Student: The target is a PBP superfamily domain protein from Alteromonadales, possibly just one domain of it.

Target sequence: MLLPSPKKTWKVVCVVSTMALMNMSHAIADVAVVVHPTNDSTFDQGTIKKIFLGKTKSYTNGRSAILISANYSDPATEEFNSKVLGKSSSQVKAYWSKILFTGKGTPPQEMDSNAAVISSIASNPDAIGYLDASAVTSDVKVVATF

Starting minibinder: SSEEEFRKLAEKFVKLLEEYFEAKAKGDDEEELEKIRKKLKQYIKEMSKYANELKMPKYKKILAELFELLQ

Folding the sequences together gives this model.
Amino acid sequence: MLLPSPKKTWKVVCVVSTMALMNMSHAIADVAVVVHPTNDSTFDQGTIKKIFLGKTKSYTNGRSAILISANYSDPATEEFNSKVLGKSSSQVKAYWSKILFTGKGTPPQEMDSNAAVISSIASNPDAIGYLDASAVTSDVKVVATF
Amino acid sequence: SSEEEFRKLAEKFVKLLEEYFEAKAKGDDEEELEKIRKKLKQYIKEMSKYANELKMPKYKKILAELFELLQ
């Protein structure tokens, strides 16, 4: 009667170890800020923050910004809001609700998917948005990653 | 008027809503947060009544989303 092969036992240990390492790592998804490829405006984090809080309504090229957000439940939305805006997604919702109910502006258009974000940006020269950096396609221009 | 009443409620509501989420992020006492949540939900019910009378479906939608966030 032969004992189980060491190779079989070693393969099982490696698979479990790999899964354990992945489970101990909580990678926060990078978020990319994207614009239409023809948008030649300059962007830094401060400018992006002002745009997405409605404090600046136009790009440096003078055109009005049209704001696109990822889905409220998307991890990219929480990442953008915390890193760029310094707010939780709930706080951002409250902020824009204030702007809306007091007649001072319109909230970003919320998209249901990464494809919807890309399509909206690619079809509108004045649109700016964000999504999971891994979902970016060549149809849009990345102006910042957070 | 319904517009005037909505605006008065909205000013109080948005101020309290911002205070609530700031307090929640700081880890304030859950019993106190629950008292604030109940007040916020009451504002939403009243504002939704006026938004319905004013035929403002966009405002009703946002108020419903806010109600869900307070659960």
């Amino acid at each position: 009667m032969l004992l189980p092969s060491p190779k079989k036992t070693w393969k099982v240990v490696c698979v479990v170890s790999t899964m354990a390492l992945m489970n101990m790592s909580h990678a926060i998804a990078d978020v990319a800020v994207v614009v239409h490829p023809t948008n030649d405006s300059t962007f830094d984090q401060g400018t992006i923050k002002k745009i997405f809080l409605g404090k600046t309504k136009s790009y440096t090229n003078g055109r009005s910004a049209i704001l696109i957000s990822a889905n409220y439940s998307d991890p990219a939305t929480e990442e953008f809001n915390s890193k760029v805006l310094g707010k939780s997604s709930s706080q951002v919702k409250a902020y824009w609700s204030k702007i809306l109910f007091t007649g001072k502006g319109t909230p970003p258009q919320e998209m249901d998917s990464n494809a919807a974000v890309i399509s909206s940006i690619a079809s509108n020269p004045d649109a700016i948005g964000y999504l999971d950096a891994s979902a970016v396609t060549s149809d849009v221009k990345v102006v910042a990653t957070f | 008027s319904s517009e005037e009443e909505f605006r008065k409620l909205a000013e109080k509501f948005v101020k309290l809503l911002e205070e609530y989420f700031e307090a929640k992020a700081k880890g304030d006492d859950e019993e106190e947060l629950e008292k604030i949540r109940k007040k916020l939900k009451q504002y939403i019910k009243e504002m939704s009544k006026y938004a319905n009378e004013l035929k403002m479906p966009k405002y009703k939608k946002i108020l419903a989303e806010l109600f869900e966030l307070l659960q």

Tutor: Every structure and effect we discuss comes from a computer prediction rather than a measurement.

Student: The first step is F6I/F13Y/E22M. Binder F6 and F13 pack against target F101, while E22 grazes target Q91. What's this likely to do to binding?

Tutor: Likely diminish it greatly. No reliable complex emerges. Altering both rings around F101 may spoil its nonpolar surroundings, but the three effects can't be separated.

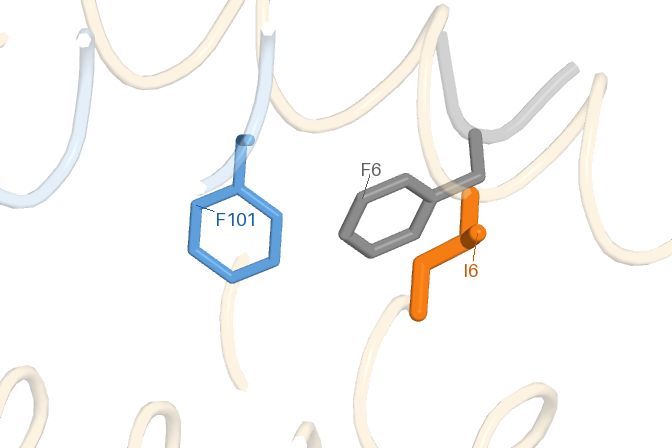
F6I beside target F101, with the old side chain gray, the new one orange and target residues blue. These views use one predicted model apiece and draw its polar contacts as dashes; the discussion ignores those that don't recur across predictions.

Student: Binder V14 rests against target K98 and F101, and L66 against F101. True or false: V14I/L66Y makes it a weaker binder.

Tutor: False, it is predicted to be stronger, and becomes the parent sequence. I14 packs against target S97 and K98. Y66 lies against target K93 and S97, hydrogen bonding to S97 and the backbone of K93 and A94. Binder A10 now meets F101, while L17 loses its packing on A94, and E18 its packing and salt bridge with K98. Tyrosine's new bonds plausibly outweigh those losses, though I14 may contribute.

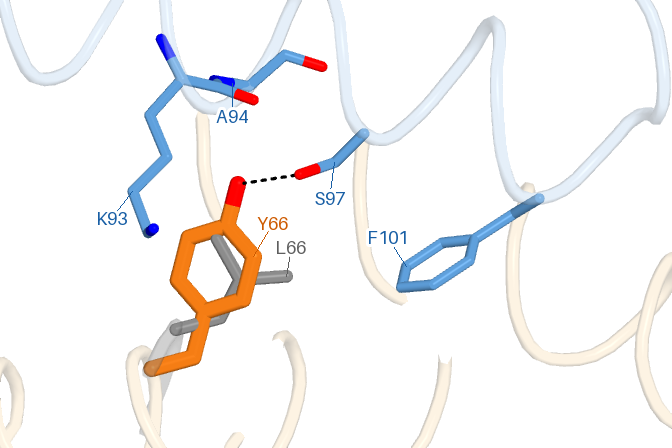
L66Y with target K93, A94, S97 and F101.

Student: Binder Y59 touches target L100 and F101 and hydrogen bonds to the L100 backbone; L63 also touches F101. Does Y59I/L63Q raise, lower or preserve binding?

Tutor: It lowers predicted binding sharply, leaving no trustworthy pose. A polar glutamine may suit the greasy F101 ring poorly, although Y59I could share responsibility.

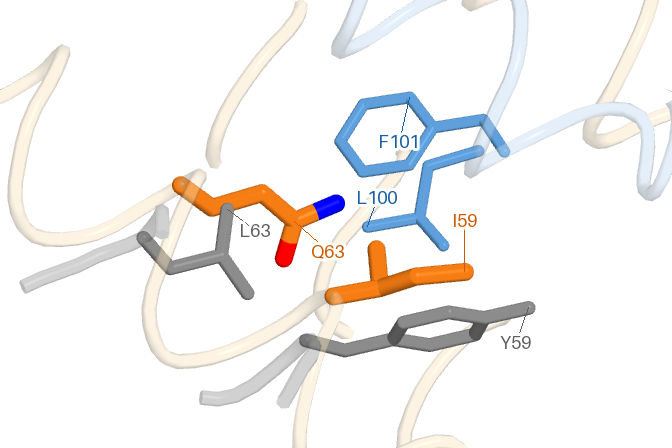
Y59I and L63Q with target L100 and F101.

Student: Binder A10 and I62 contact target F101, and I14 contacts S97 and K98. Should A10L/I14K/I62M be considered a downgrade from the parent sequence?

Tutor: Yes, a large predicted downgrade, with no dependable placement of the binder. Lysine would put positive charge near target K98, and leucine might crowd F101, but neither is tested alone.

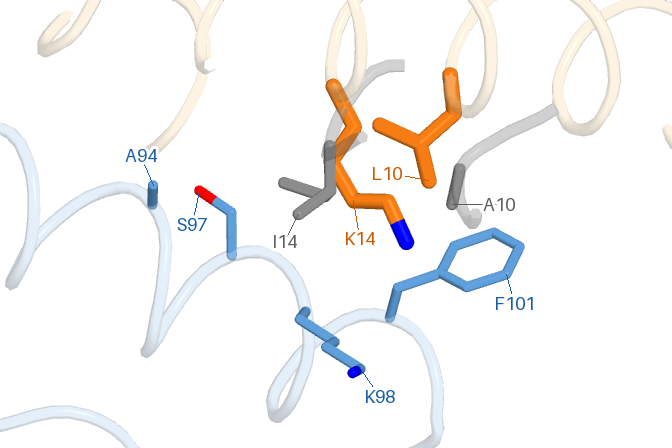
I14K and A10L with target A94, S97, K98 and F101.

Student: Binder F13 just brushes target F101. E65 forms a salt bridge with target K93 but also sits near the like-charged target E110. How would F13M/E65Q change the interaction?

Tutor: It would be expected to weaken it severely, and the pose becomes uncertain. Glutamine avoids the like charge but cannot form the salt bridge, perhaps a poor trade. Losing the F13 ring may matter too.

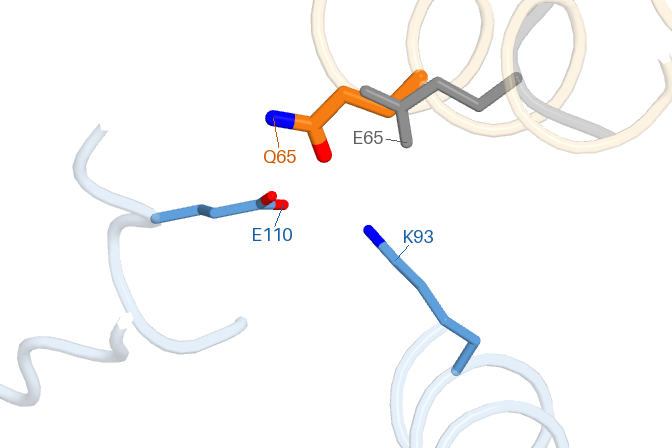
E65Q with target K93 and E110.

Student: Binder F21 leans on target S90, and E65 pairs with K93. Rate F21A/E65L as a modification to binding.

Tutor: Very harmful, most likely. The prediction settles on no convincing complex. Alanine offers little to pack against S90, and leucine has no charge for K93; either could be costly.

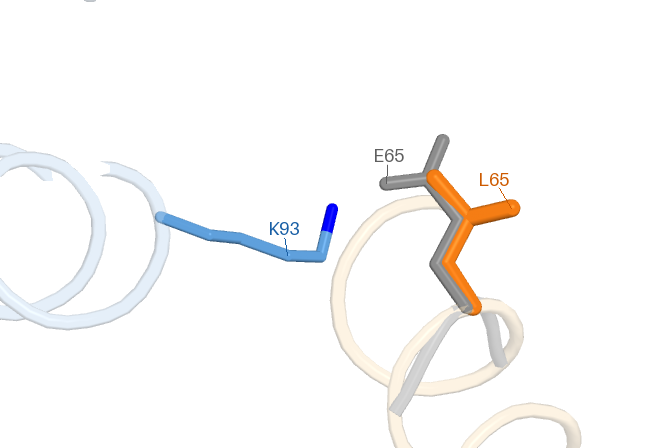
E65L with target K93, the variant superimposed on the parent's pose.

Student: Binder F6 and M47 pack against target F101, while R7 skims F101, T102 and G103. What's F6I/R7Y/M47L likely to do?

Tutor: Likely diminish binding a great deal. Y7 packs against T102 and G103, but I6 and L47 make no steady target contact. Binder Y59 shifts its backbone bond from L100 to F101, Y66 reaches F101, and E18 regains its K98 bridge, while I14 leaves S97 and F21 leaves S90. The gains apparently can't replace the lost packing.

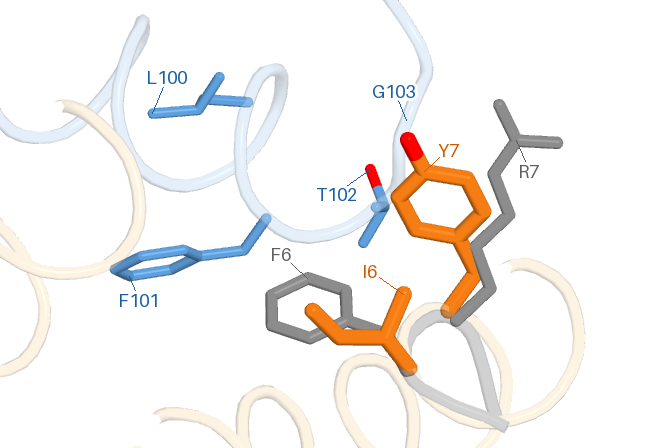
R7Y and F6I with target L100, F101, T102 and G103, the parent superimposed on the new pose.

Student: Binder A10 sits against target F101, and F21 against S90. True or false: A10M/F21Y weakens binding.

Tutor: True, it is predicted to be far weaker, without a credible pose. Both side chains grow, so crowding is possible, especially if only a small residue fits at position 10.

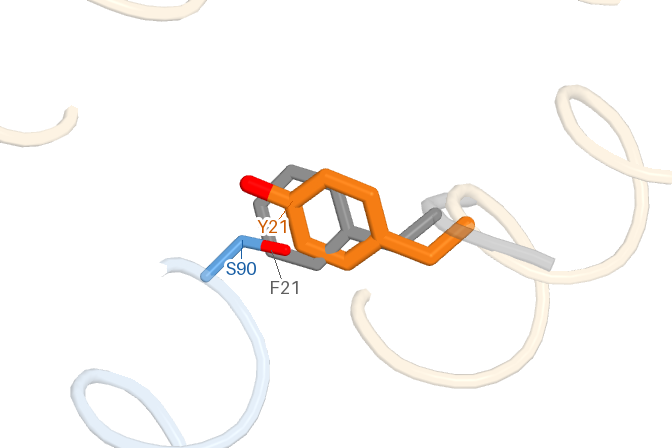
F21Y with target S90, the variant superimposed on the parent's pose.

Student: Binder F6 contacts target F101, L17 grazes A94, and Y59 packs against L100 and F101 while bonding to the L100 backbone. Does F6H/L17Y/Y59F raise, lower or preserve binding?

Tutor: It lowers it steeply in the prediction, and no clear pose remains. Histidine is more polar, tyrosine adds bulk, and phenylalanine lacks the bonding hydroxyl. Which matters most is unresolved.

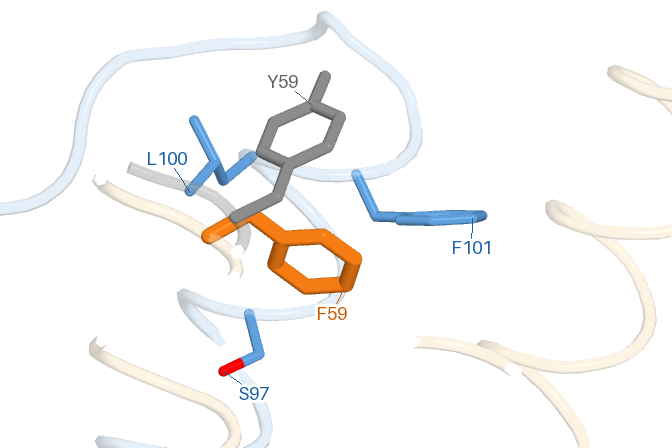
Y59F with target S97, L100 and F101.

Student: Binder Y66 packs against target K93 and S97, bonding to S97 and the K93 and A94 backbone. Is Y66D a downgrade?

Tutor: Yes, a major predicted downgrade. D66 keeps a hydrogen bond to S97 but loses the packing and backbone bonds. Binder L17 regains A94, and I62 picks up target L100 and P107, without compensating. This lone mutation suggests that tyrosine's reach and ring matter more than simple polarity.

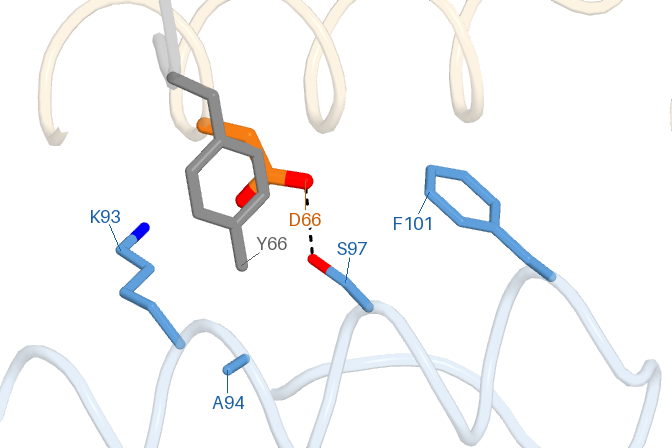
Y66D with target K93, A94, S97 and F101.

Student: Binder F6 and A10 both touch target F101. How would F6V/A10L change the interaction?

Tutor: It would likely weaken it drastically; the binder finds no reliable position. Shrinking one neighbor of F101 and enlarging another keeps the site nonpolar, so shape probably matters as well.

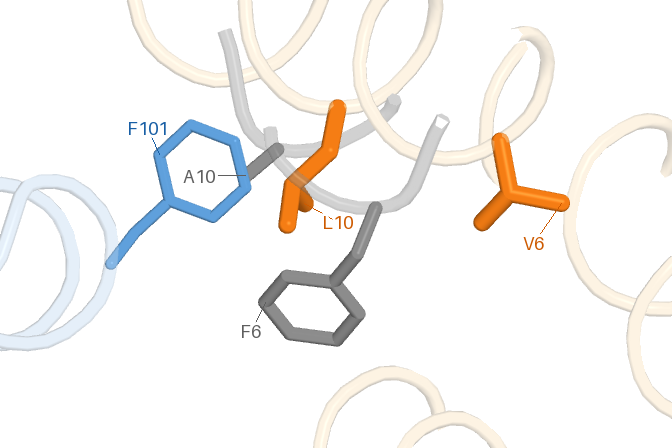
A10L and F6V with target F101.

Student: Binder E65 bridges to target K93, close to target E110. Rate E65D.

Tutor: Harmful, most likely. D65 hardly reaches K93, and binder L69 loses its packing there too. Aspartate has the same charge but is one carbon shorter, which seems to make the pairing harder.

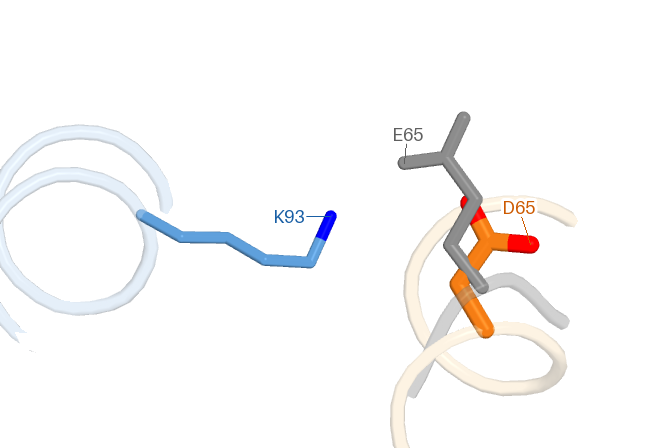
E65D with target K93.

Student: Binder I14 contacts target S97 and K98, E65 pairs with K93, and L69 rests on Y72 and K93. What's I14V/E65D/L69I likely to do?

Tutor: Likely diminish binding substantially. V14 keeps K98 but loses S97, and I69 retains both partners. Here D65 does pack against K93 and form the salt bridge, so that bridge alone is apparently not enough. The contacts don't explain so large a drop.

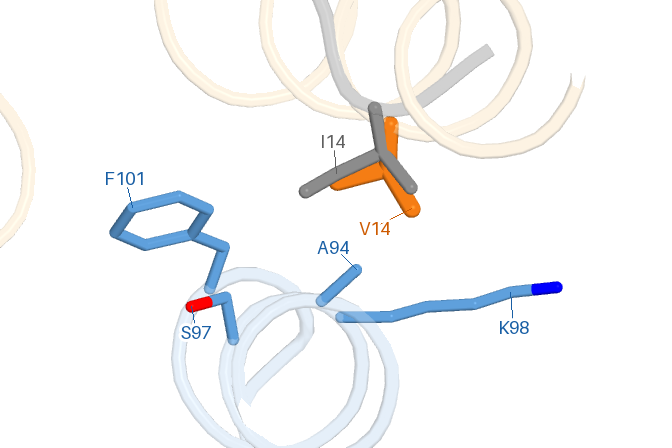
I14V with target A94, S97, K98 and F101.

Student: Binder F6 and I62 flank target F101, while Y66 packs and hydrogen bonds along K93, A94 and S97. True or false: F6W/I62L/Y66F weakens binding.

Tutor: True, it is modelled as much weaker. W6 packs against F101 and bonds to its backbone, and L62 touches S97 and F101. F66 still packs against K93 and S97 but makes no hydrogen bonds. That points to the missing hydroxyl, without clearing the other mutations.

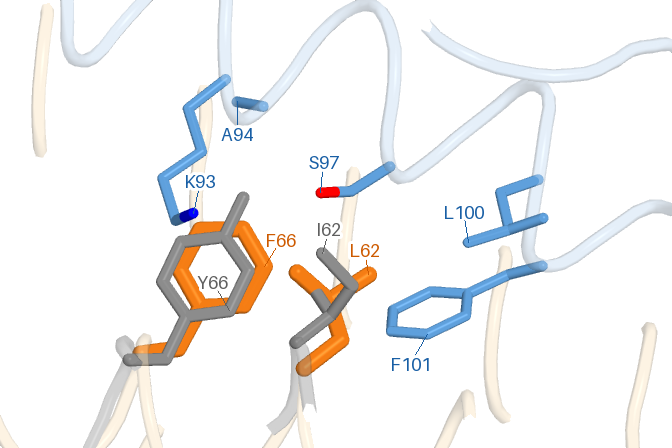
Y66F and I62L with target K93, A94, S97, L100 and F101.

Student: Binder M47, on the middle helix, touches target F101. Does M47F raise, lower or preserve binding?

Tutor: It lowers predicted binding dramatically, and no believable pose survives. A rigid ring probably cannot fit where flexible methionine does, and may disturb the binder's own helix packing.

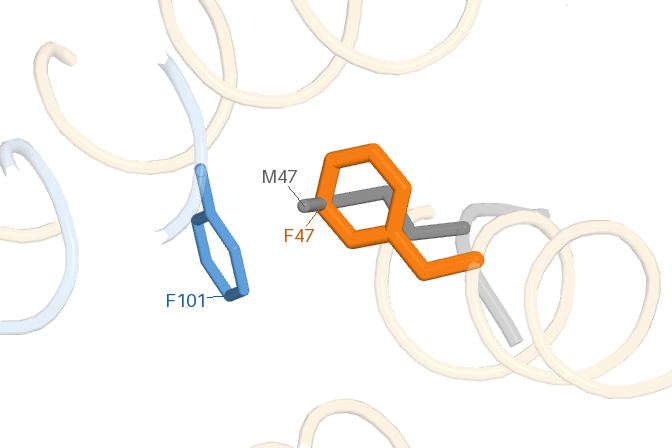
M47F with target F101.

Student: Binder Y59 packs against target L100 and F101 and bonds to the L100 backbone. Is Y59S a downgrade?

Tutor: No, a predicted upgrade, and the new parent sequence. S59 touches only F101, so the contacts don't explain the gain. Perhaps a small residue lets the helix settle better. The tyrosine's bond appears dispensable, which cautions against blaming its loss for the earlier Y59I and Y59F outcomes.

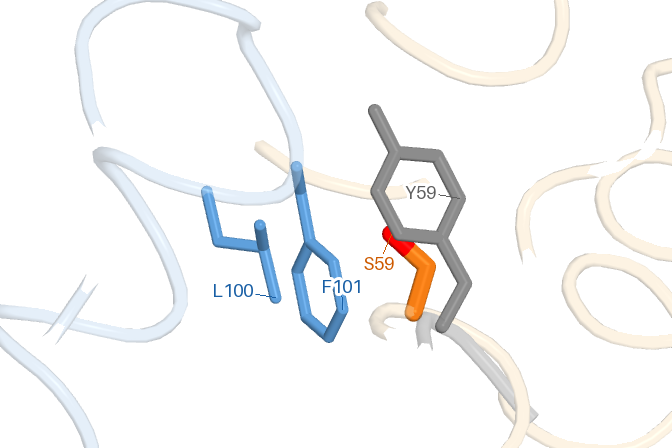
Y59S with target L100 and F101.

Student: Binder E18 grazes target A94, I62 touches F101, and Y66 packs and bonds along K93, A94 and S97. How would E18M/I62W/Y66W change the interaction?

Tutor: It would be expected to weaken it greatly, with no secure pose. Two tryptophans a helical turn apart may be too bulky, and the tyrosine hydroxyl is gone again.

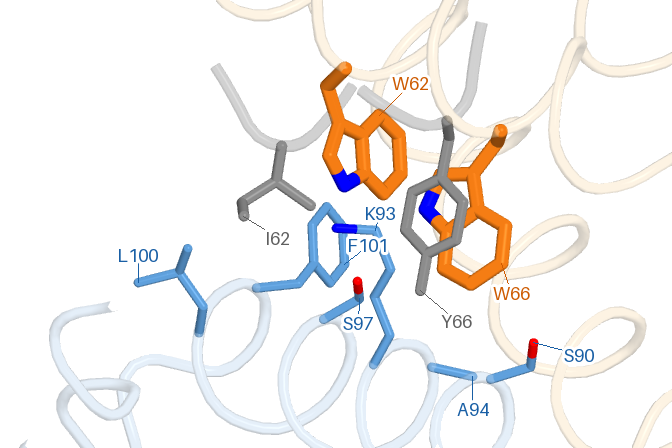
Y66W and I62W with target S90, K93, A94, S97, L100 and F101.

Student: Binder E11 has no steady target contact, F21 touches target S90, and I62 touches F101. Rate E11A/F21I/I62V.

Tutor: Beneficial, most likely, and it is carried forward. A11 still makes no steady contact, I21 packs against target S90 and Q91, and V62 against L100 and F101. Binder L17 regains A94, while Y66 stops packing against S97 but keeps its hydrogen bond. Smaller side chains may allow a snugger fit, though none earns individual credit.

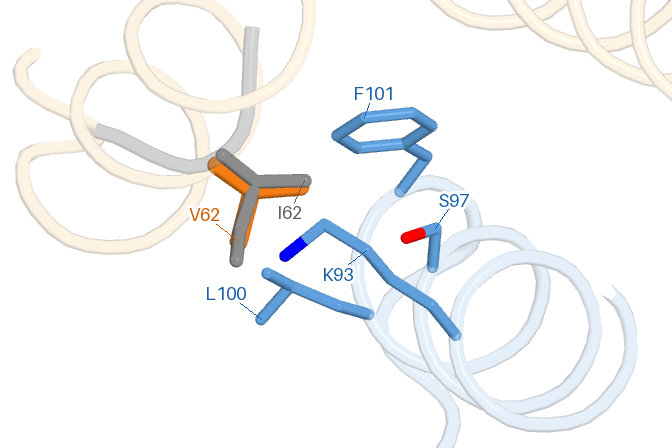
I62V with target K93, S97, L100 and F101.

Student: Which design comes out best overall?

Tutor: That one, combining E11A, V14I, F21I, Y59S, I62V and L66Y. Its interface is confidently modelled, and its predicted binding is far better than at the start.

Final sequence: SSEEEFRKLAAKFIKLLEEYIEAKAKGDDEEELEKIRKKLKQYIKEMSKYANELKMPKSKKVLAEYFELLQ

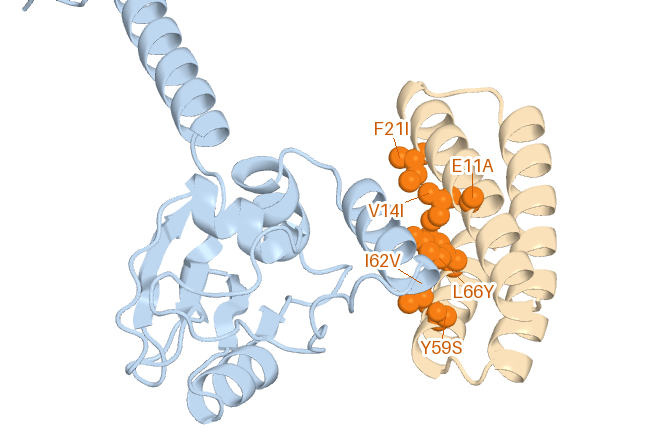
The final complex, with the target pale blue, the binder pale orange and side chains differing from the start as orange spheres.

Student: What does this target want from a binder?

Tutor: The predictions favor a closely fitted, mostly nonpolar pocket for target F101, built from binder F6, A10, F13, I14, M47, V62 and L63, with a small serine at 59. Along the same target helix, they favor tyrosine at 66 for bonding to S97 and the backbone, and glutamate at 65 for reaching K93. At the edges, binder L17 covers target A94, I21 covers S90 and Q91, L69 covers Y72 and K93, and K58 rests against L100 and T106.

They disfavor phenylalanine at 47 and aspartate at 65 or 66, each tested alone. Less certainly, because these mutations come in groups, they argue against replacing F6, enlarging A10, removing the charge at 65 or the hydroxyl at 66, and adding tryptophans around F101.